User: The target is an NFACT RNA-binding domain-containing protein from Acidobacteriota.

Target sequence: MKQTDYHIFRVGDWEVVVGKTALANDQLSIKTGKPKDFWFHIAGMPGSHVIARHPEHPDSCPREIRRVAAGLAAYFSKARKGGTCTVHWTTCSQVKKRPGAPAGQVVLKKFDVMKVKPLDPQALED

Starting nanobody, numbered sequentially: QVQLVESGGGLVQAGGSLRLSCAASGLDFEFYMMGWFRQAPGKEREFVAAINYDGSTGYADSVKGRFTISRDNSKNTQYLQMNSLKPEDTAVYYCAAYPPSLSSGGGFHVYWGQGTQVTVSS

In silico complex, binder last:
Amino acid sequence: MKQTDYHIFRVGDWEVVVGKTALANDQLSIKTGKPKDFWFHIAGMPGSHVIARHPEHPDSCPREIRRVAAGLAAYFSKARKGGTCTVHWTTCSQVKKRPGAPAGQVVLKKFDVMKVKPLDPQALED
Amino acid sequence: QVQLVESGGGLVQAGGSLRLSCAASGLDFEFYMMGWFRQAPGKEREFVAAINYDGSTGYADSVKGRFTISRDNSKNTQYLQMNSLKPEDTAVYYCAAYPPSLSSGGGFHVYWGQGTQVTVSS
Repeated sequence: MKQTDYHIFRVGDWEVVVGKTALANDQLSIKTGKPKDFWFHIAGMPGSHVIARHPEHPDSCPREIRRVAAGLAAYFSKARKGGTCTVHWTTCSQVKKRPGAPAGQVVLKKFDVMKVKPLDPQALED
Repeated sequence: QVQLVESGGGLVQAGGSLRLSCAASGLDFEFYMMGWFRQAPGKEREFVAAINYDGSTGYADSVKGRFTISRDNSKNTQYLQMNSLKPEDTAVYYCAAYPPSLSSGGGFHVYWGQGTQVTVSS
């Protein structure tokens, strides 16, 4: 079931989706994510794949939404209890699965970085 | 089996330059981002720069415009050109090879070099 494989957060009109397993991360990054959806993963350590998406305007991802998605990528990683860390981000069009790659491992054609603190998901609840 | 060997560290005056090298072996380089992290005494290891197989790069804000990462896929070597060095750049610099993504609890490895000291005097 999709809910058991993913954490799903609503932030305004945006949906931020976090994979729970290596296979869920593959499905999220390669199948579910549309080309213009935003993709996030912690730099240099294990963590979940995170996608930020919008049903109408996926290419207009505000900086505030990118910071939330990156903060969740840091929280759902080995960096959870640490301070400020770096997150790789790009669009799903730049995320590729090479033949023979282990589950949850993708390559990026292009990427950028951003510095965030891990974001406790409880901070998103009202 | 996987080896990452750094070189090029040393002592330099503020405003000076250094070039770090990291030679890698035993990896399928198409799957790995190459990068640099650094650790100053009493601080956590922090991201500096990374480059993917196709040449796309990312930099920490603190080094952007001063540092340039590059790779020579024919020699399985990556380089960090460090210009306009400041005392706050003083740290042990670690070469890293890691997949751009690693799932939580997966069997993936992040590979690290042994580190090379960079000291910038004022």

Reply: All structures and binding effects here are computed rather than measured, and could be mistaken.

User: Is Ser103Gly + Ser104Gly predicted to compromise binding relative to the starting design, our reference?

Reply: Yes, it compromises it. In the binder's CDR3 loop, Ser103 hydrogen-bonds to target Asn25 and rests against Ala22. Gly103 trades these for a backbone bond to target Gly104, while binder position 104 stays peripheral. Two glycines may also loosen the loop.

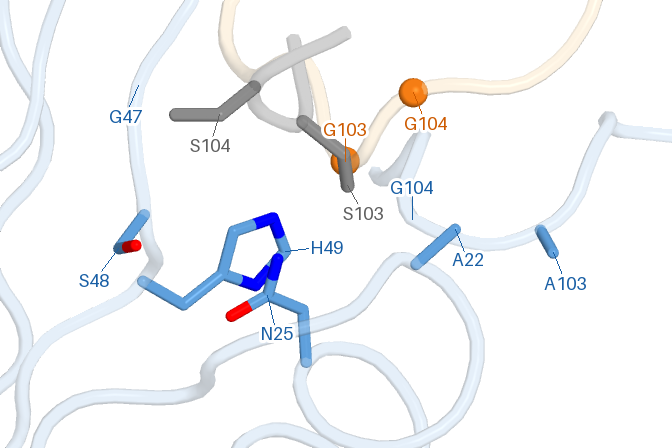
Ser103Gly + Ser104Gly near target Ala22, Asn25 and Gly104, with old side chains gray, new ones orange and target residues blue. Here and below, any dashes link polar atoms that lie close in one sampled model; only those that persist from model to model count as bonds in the text.

User: After Pro100Lys + Ser101Tyr, does predicted binding go down?

Reply: Yes, sharply, and no reliable pose emerges. Pro100 lies against target Val107 and Leu108, while Ser101 fits against target Trp39, His41 and His49. Charge and bulk may both suit this snug site poorly.

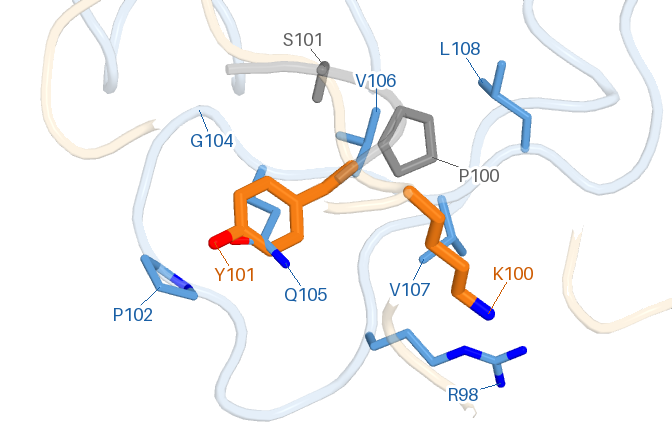
Pro100Lys + Ser101Tyr overlaid on the reference pose, near target Val106, Val107 and Leu108.

User: What is the predicted verdict on Tyr59Arg + Phe108Ile: help, hindrance or neither?

Reply: A hindrance. Either residue at CDR2 position 59 only grazes target Val113. In CDR3, Phe108 covers target Pro102 and Gln105, but the smaller Ile reaches only Gln105, which may explain the loss.

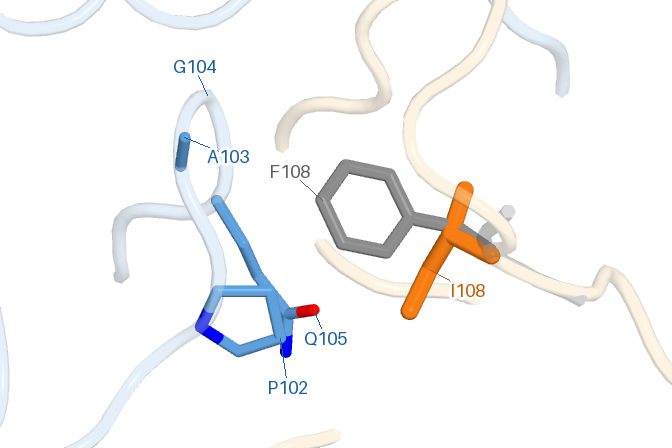
Phe108Ile near target Pro102 and Gln105.

User: Tell me whether Asn52Thr + Tyr59Asp + Ser103Tyr leaves modelled binding better or worse.

Reply: Neither; it looks about equal, so the reference stays. In CDR2, Thr52 loses Asn's hydrogen bonds to the backbone of target Leu108 and Lys109, and Asp59 remains marginal. Tyr103 gives up target Asn25 but bonds to the Lys20 backbone and spreads over neighboring residues, perhaps compensating.

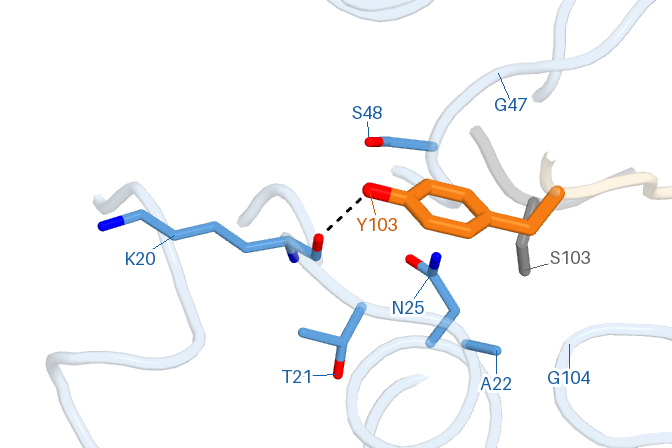
Ser103Tyr near target Lys20, Thr21, Ala22 and Ser48.

User: What happens to binding when the binder carries Gly58Met + Pro100Glu + Leu102Ser?

Reply: It is predicted to deteriorate badly, with no trustworthy pose. Met adds bulk near target Phe111, Glu brings charge beside target Leu108, and Ser removes the side chain resting on target Pro46. Their effects cannot be separated.

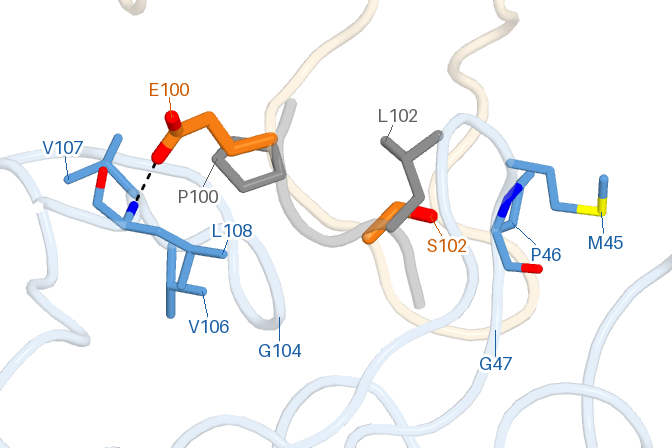
Leu102Ser + Pro100Glu near target Pro46, Val107 and Leu108.

User: Does Ala50Phe + Asn52Phe + Asp54Trp compromise predicted binding?

Reply: Yes, severely, leaving the placement uncertain. Three large rings may crowd CDR2 against target Lys109 and Phe111, and Phe52 cannot supply Asn's side-chain hydrogen bonds.

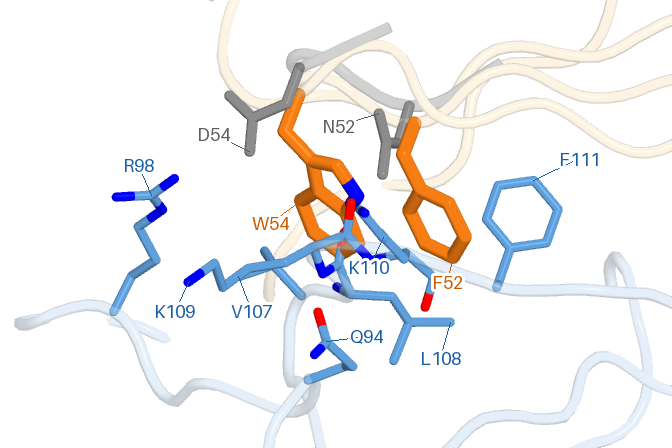
Asn52Phe + Asp54Trp overlaid on the reference pose, near target Leu108, Lys109 and Phe111.

User: With Tyr98Asp + Ser103Thr, is binding expected to drop?

Reply: Yes, steeply, and no convincing pose appears. CDR3's Tyr98 lies on target Ala43 and Gly44 and hydrogen-bonds to His88, a reach that short, charged Asp probably cannot match. Thr103's added branch could also contribute.

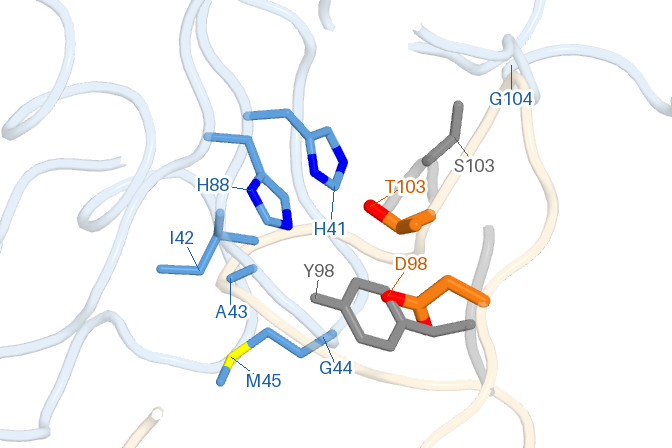
Tyr98Asp + Ser103Thr overlaid on the reference pose, near target Ala43, Gly44 and His88.

User: Would Gly58Tyr + Val110Asp help, hinder or do neither?

Reply: It is predicted to hinder greatly, with no dependable pose. Gly58 skims target Phe111 and Val113, where a ring may not fit. Asp110 puts charge near target Gly44 and Met45, which Val only brushes.

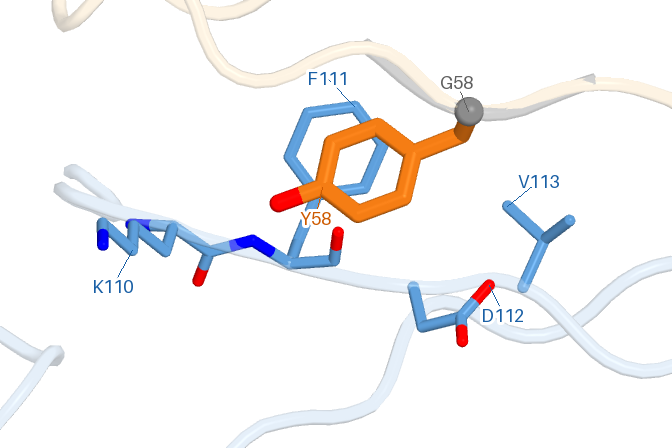
Gly58Tyr overlaid on the reference pose, near target Phe111 and Val113.

User: Is modelled binding better or worse with Ser56Arg + Leu102Met?

Reply: Worse. Arg56 still touches target Lys110 and Phe111 but loses Ser's hydrogen bond to the Phe111 backbone. Met102 keeps its backbone bonds and adds contact with target Gly44 and Met45, while binder Phe108 shifts from target Pro102 and Gln105 to Pro46. The added packing apparently falls short.

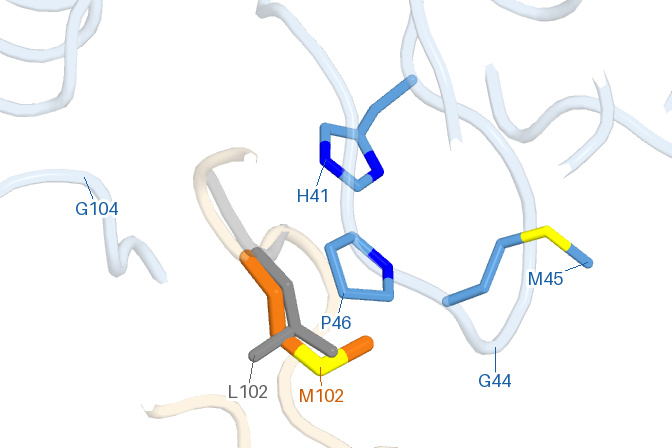
Leu102Met near target Gly44, Met45 and Pro46.

User: What does Leu102Ser + Ser103Asp do to binding?

Reply: It probably deteriorates. Ser102 keeps the backbone bonds to target His41 and Gly47 but leaves Pro46. Asp103 swaps the hydrogen bond with target Asn25 for one with the Ala22 backbone, and binder Phe108 loses target Pro102.

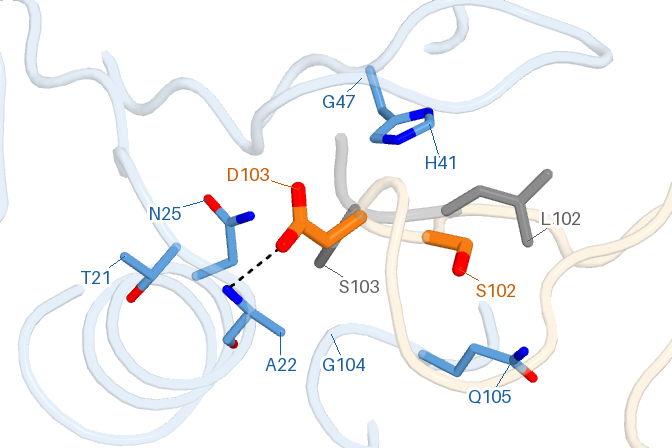
Leu102Ser + Ser103Asp near target Ala22, Asn25, His41 and Gly47.

User: Does Ser101Gly + Leu102Ser compromise binding?

Reply: No, it is a predicted improvement and becomes the reference. Gly101 gives up Ser's contacts with target Trp39, His41 and His49 but bonds backbone to backbone with Val106. Ser102 retains its backbone bonds, and binder Val110 settles against target Gly44. Lost side-chain contacts do not explain a gain; perhaps the slimmer loop seats more easily.

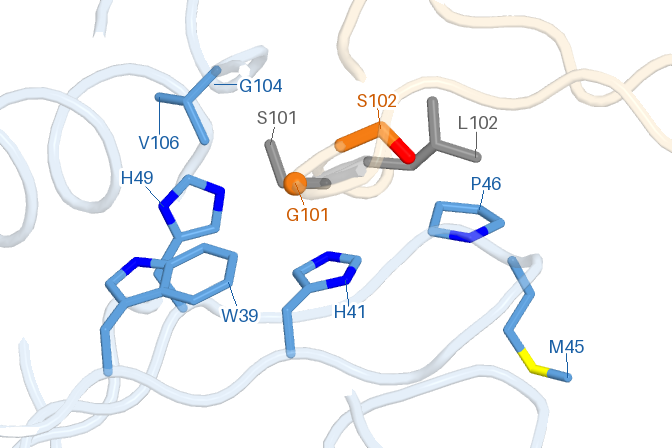
Ser101Gly + Leu102Ser near target Trp39, His41, His49 and Val106.

User: After Tyr53Asn + Ser103Ala, does predicted binding fall?

Reply: Yes, a long way. Neither residue at CDR2 position 53 holds a steady target contact. Ala103 loses the hydrogen bond to target Asn25 but still touches it and gains a backbone bond to target Gly104. These contacts hardly explain so large a drop.

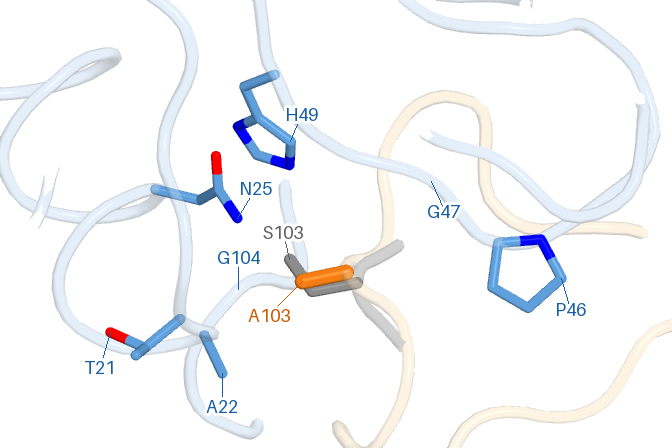
Ser103Ala near target Ala22, Asn25 and Gly104.

User: What is your verdict on Phe31His + Val110Trp?

Reply: A major predicted hindrance, without a credible pose. CDR1's Phe31 lies against target Arg98, where the more polar His may pack less well. Trp may be too large for Val110's place against target Gly44.

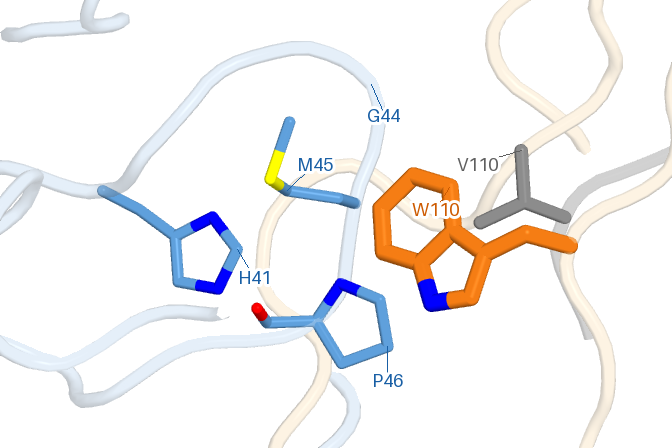
Val110Trp near target Gly44, Met45 and Pro46.

User: Does Asn52Ser + Pro99Val leave the binder better or worse off?

Reply: Better, by prediction, and this variant becomes the reference. Ser52 keeps the bond to target Lys109's backbone and the Phe111 contact, dropping the Leu108 bond. Val99 touches target Gln105 as Pro did. Binder Tyr53 now meets target Val107, Leu108 and Lys109, suggesting a helpful repositioning, though binder Met33 and Val110 lose some contact.

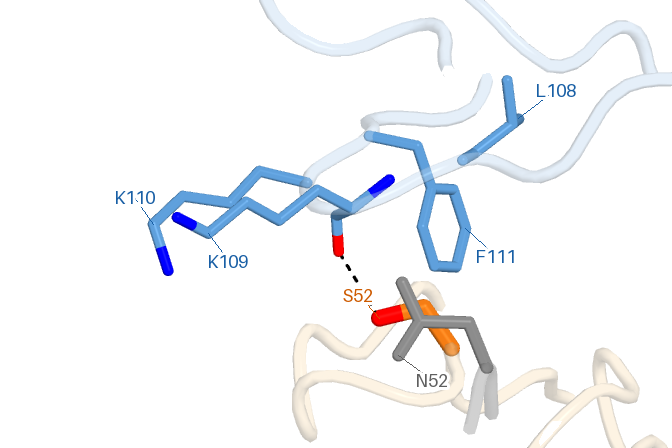
Asn52Ser near target Leu108, Lys109 and Phe111.

User: What happens to binding with Gly58Trp + Ser103Asn?

Reply: It is predicted to deteriorate heavily, with no settled pose. Ser103 now rests on target Pro46, where Asn may fit poorly. Trp58 again puts bulk beside target Phe111 and Val113, suggesting that space is tight there.

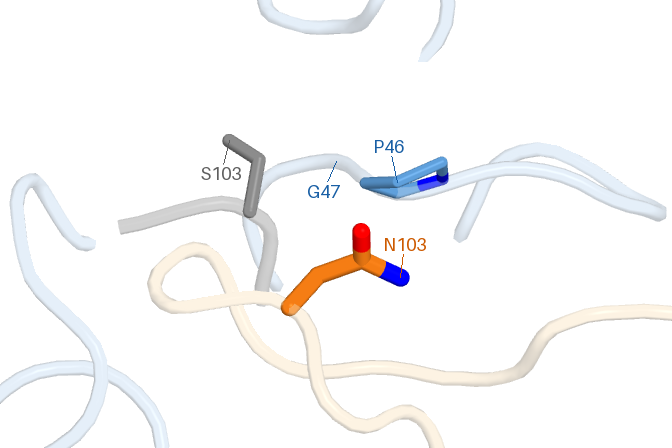
Ser103Asn near target Pro46 and Gly47.

User: Does Thr57Phe + Gly106Trp compromise modelled binding?

Reply: Yes, greatly. Phe57, like Thr, only brushes target Phe111. Trp106 gains packing on target Pro102 and Ala103, and binder Asp54 forms a salt bridge with target Lys109. However, Ser52 loses its bond to that lysine's backbone and Tyr53 leaves target Val107 and Leu108, so the rings may displace CDR2.

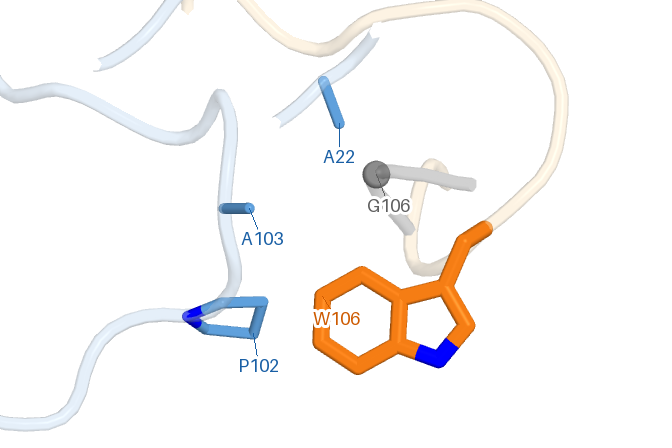
Gly106Trp near target Ala22, Pro102 and Ala103.

User: After Tyr53Gly + Asp54Glu + Pro100Leu, does predicted binding go down?

Reply: No, it goes up, making this the reference. Gly53 surrenders Tyr's contacts, while Glu54 touches target Lys109 as Asp did. Leu100 keeps what Pro has in the preceding reference, contact with target Trp39, His41, Val106 and Leu108 plus a Val106 backbone bond, and also reaches His88. Binder Met33 and Val99 gain target Val107. Fuller hydrophobic packing is a plausible cause, though no change is isolated.

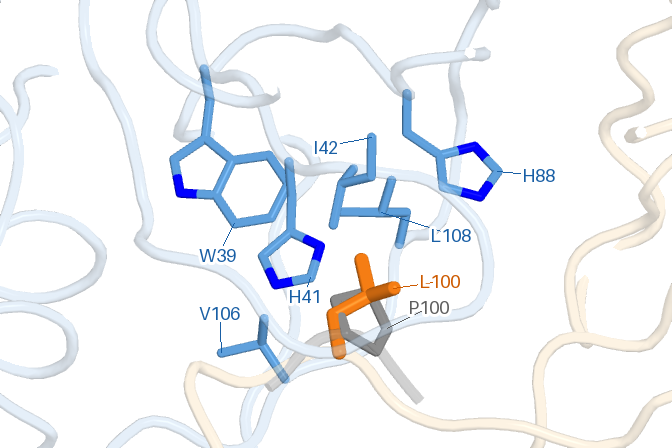
Pro100Leu near target Trp39, His41, His88, Val106 and Leu108.

User: Which design is best overall?

Reply: That variant, predicted to bind far better than the start. It carries Asn52Ser + Tyr53Gly + Asp54Glu + Pro99Val + Pro100Leu + Ser101Gly + Leu102Ser.

Final sequence: QVQLVESGGGLVQAGGSLRLSCAASGLDFEFYMMGWFRQAPGKEREFVAAISGEGSTGYADSVKGRFTISRDNSKNTQYLQMNSLKPEDTAVYYCAAYVLGSSSGGGFHVYWGQGTQVTVSS

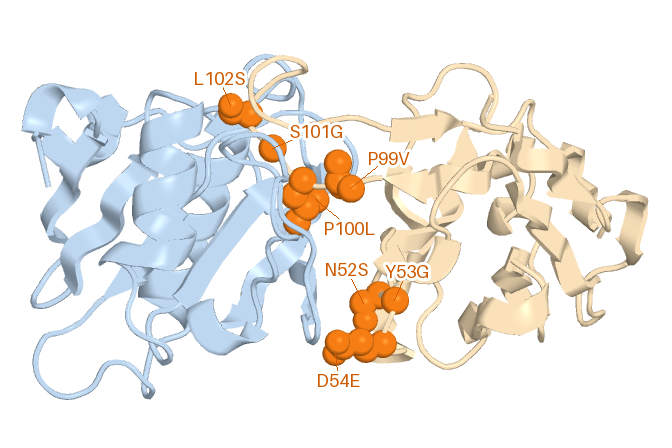
The final complex, with the target pale blue, the binder pale orange and changed side chains as orange spheres.

User: What does this target want from a binder?

Reply: The predictions favor a CDR3 with hydrophobic Leu100 against target Trp39, His41 and Leu108, followed by small residues at 101 and 102 whose backbones bond to target His41 and Gly47. Around them, Tyr98 hydrogen-bonds to target His88, Val99 meets target Val107, and Phe108 covers target Gly44 to Pro46.

In CDR2, they favor small hydroxyl side chains at 52 and 56, bonding to the backbone of target Lys109 and Phe111. Binder Phe31, Met33 and Phe47 add nonpolar packing, and Asp28 pairs with target Arg98.

They disfavor variants with charge at binder 98 or 100, bulk at 58, clustered rings in CDR2, or Asp or Trp at 110. No variant replacing Ser103 improves on its reference. Since every variant combines changes, these single-position preferences remain inferences.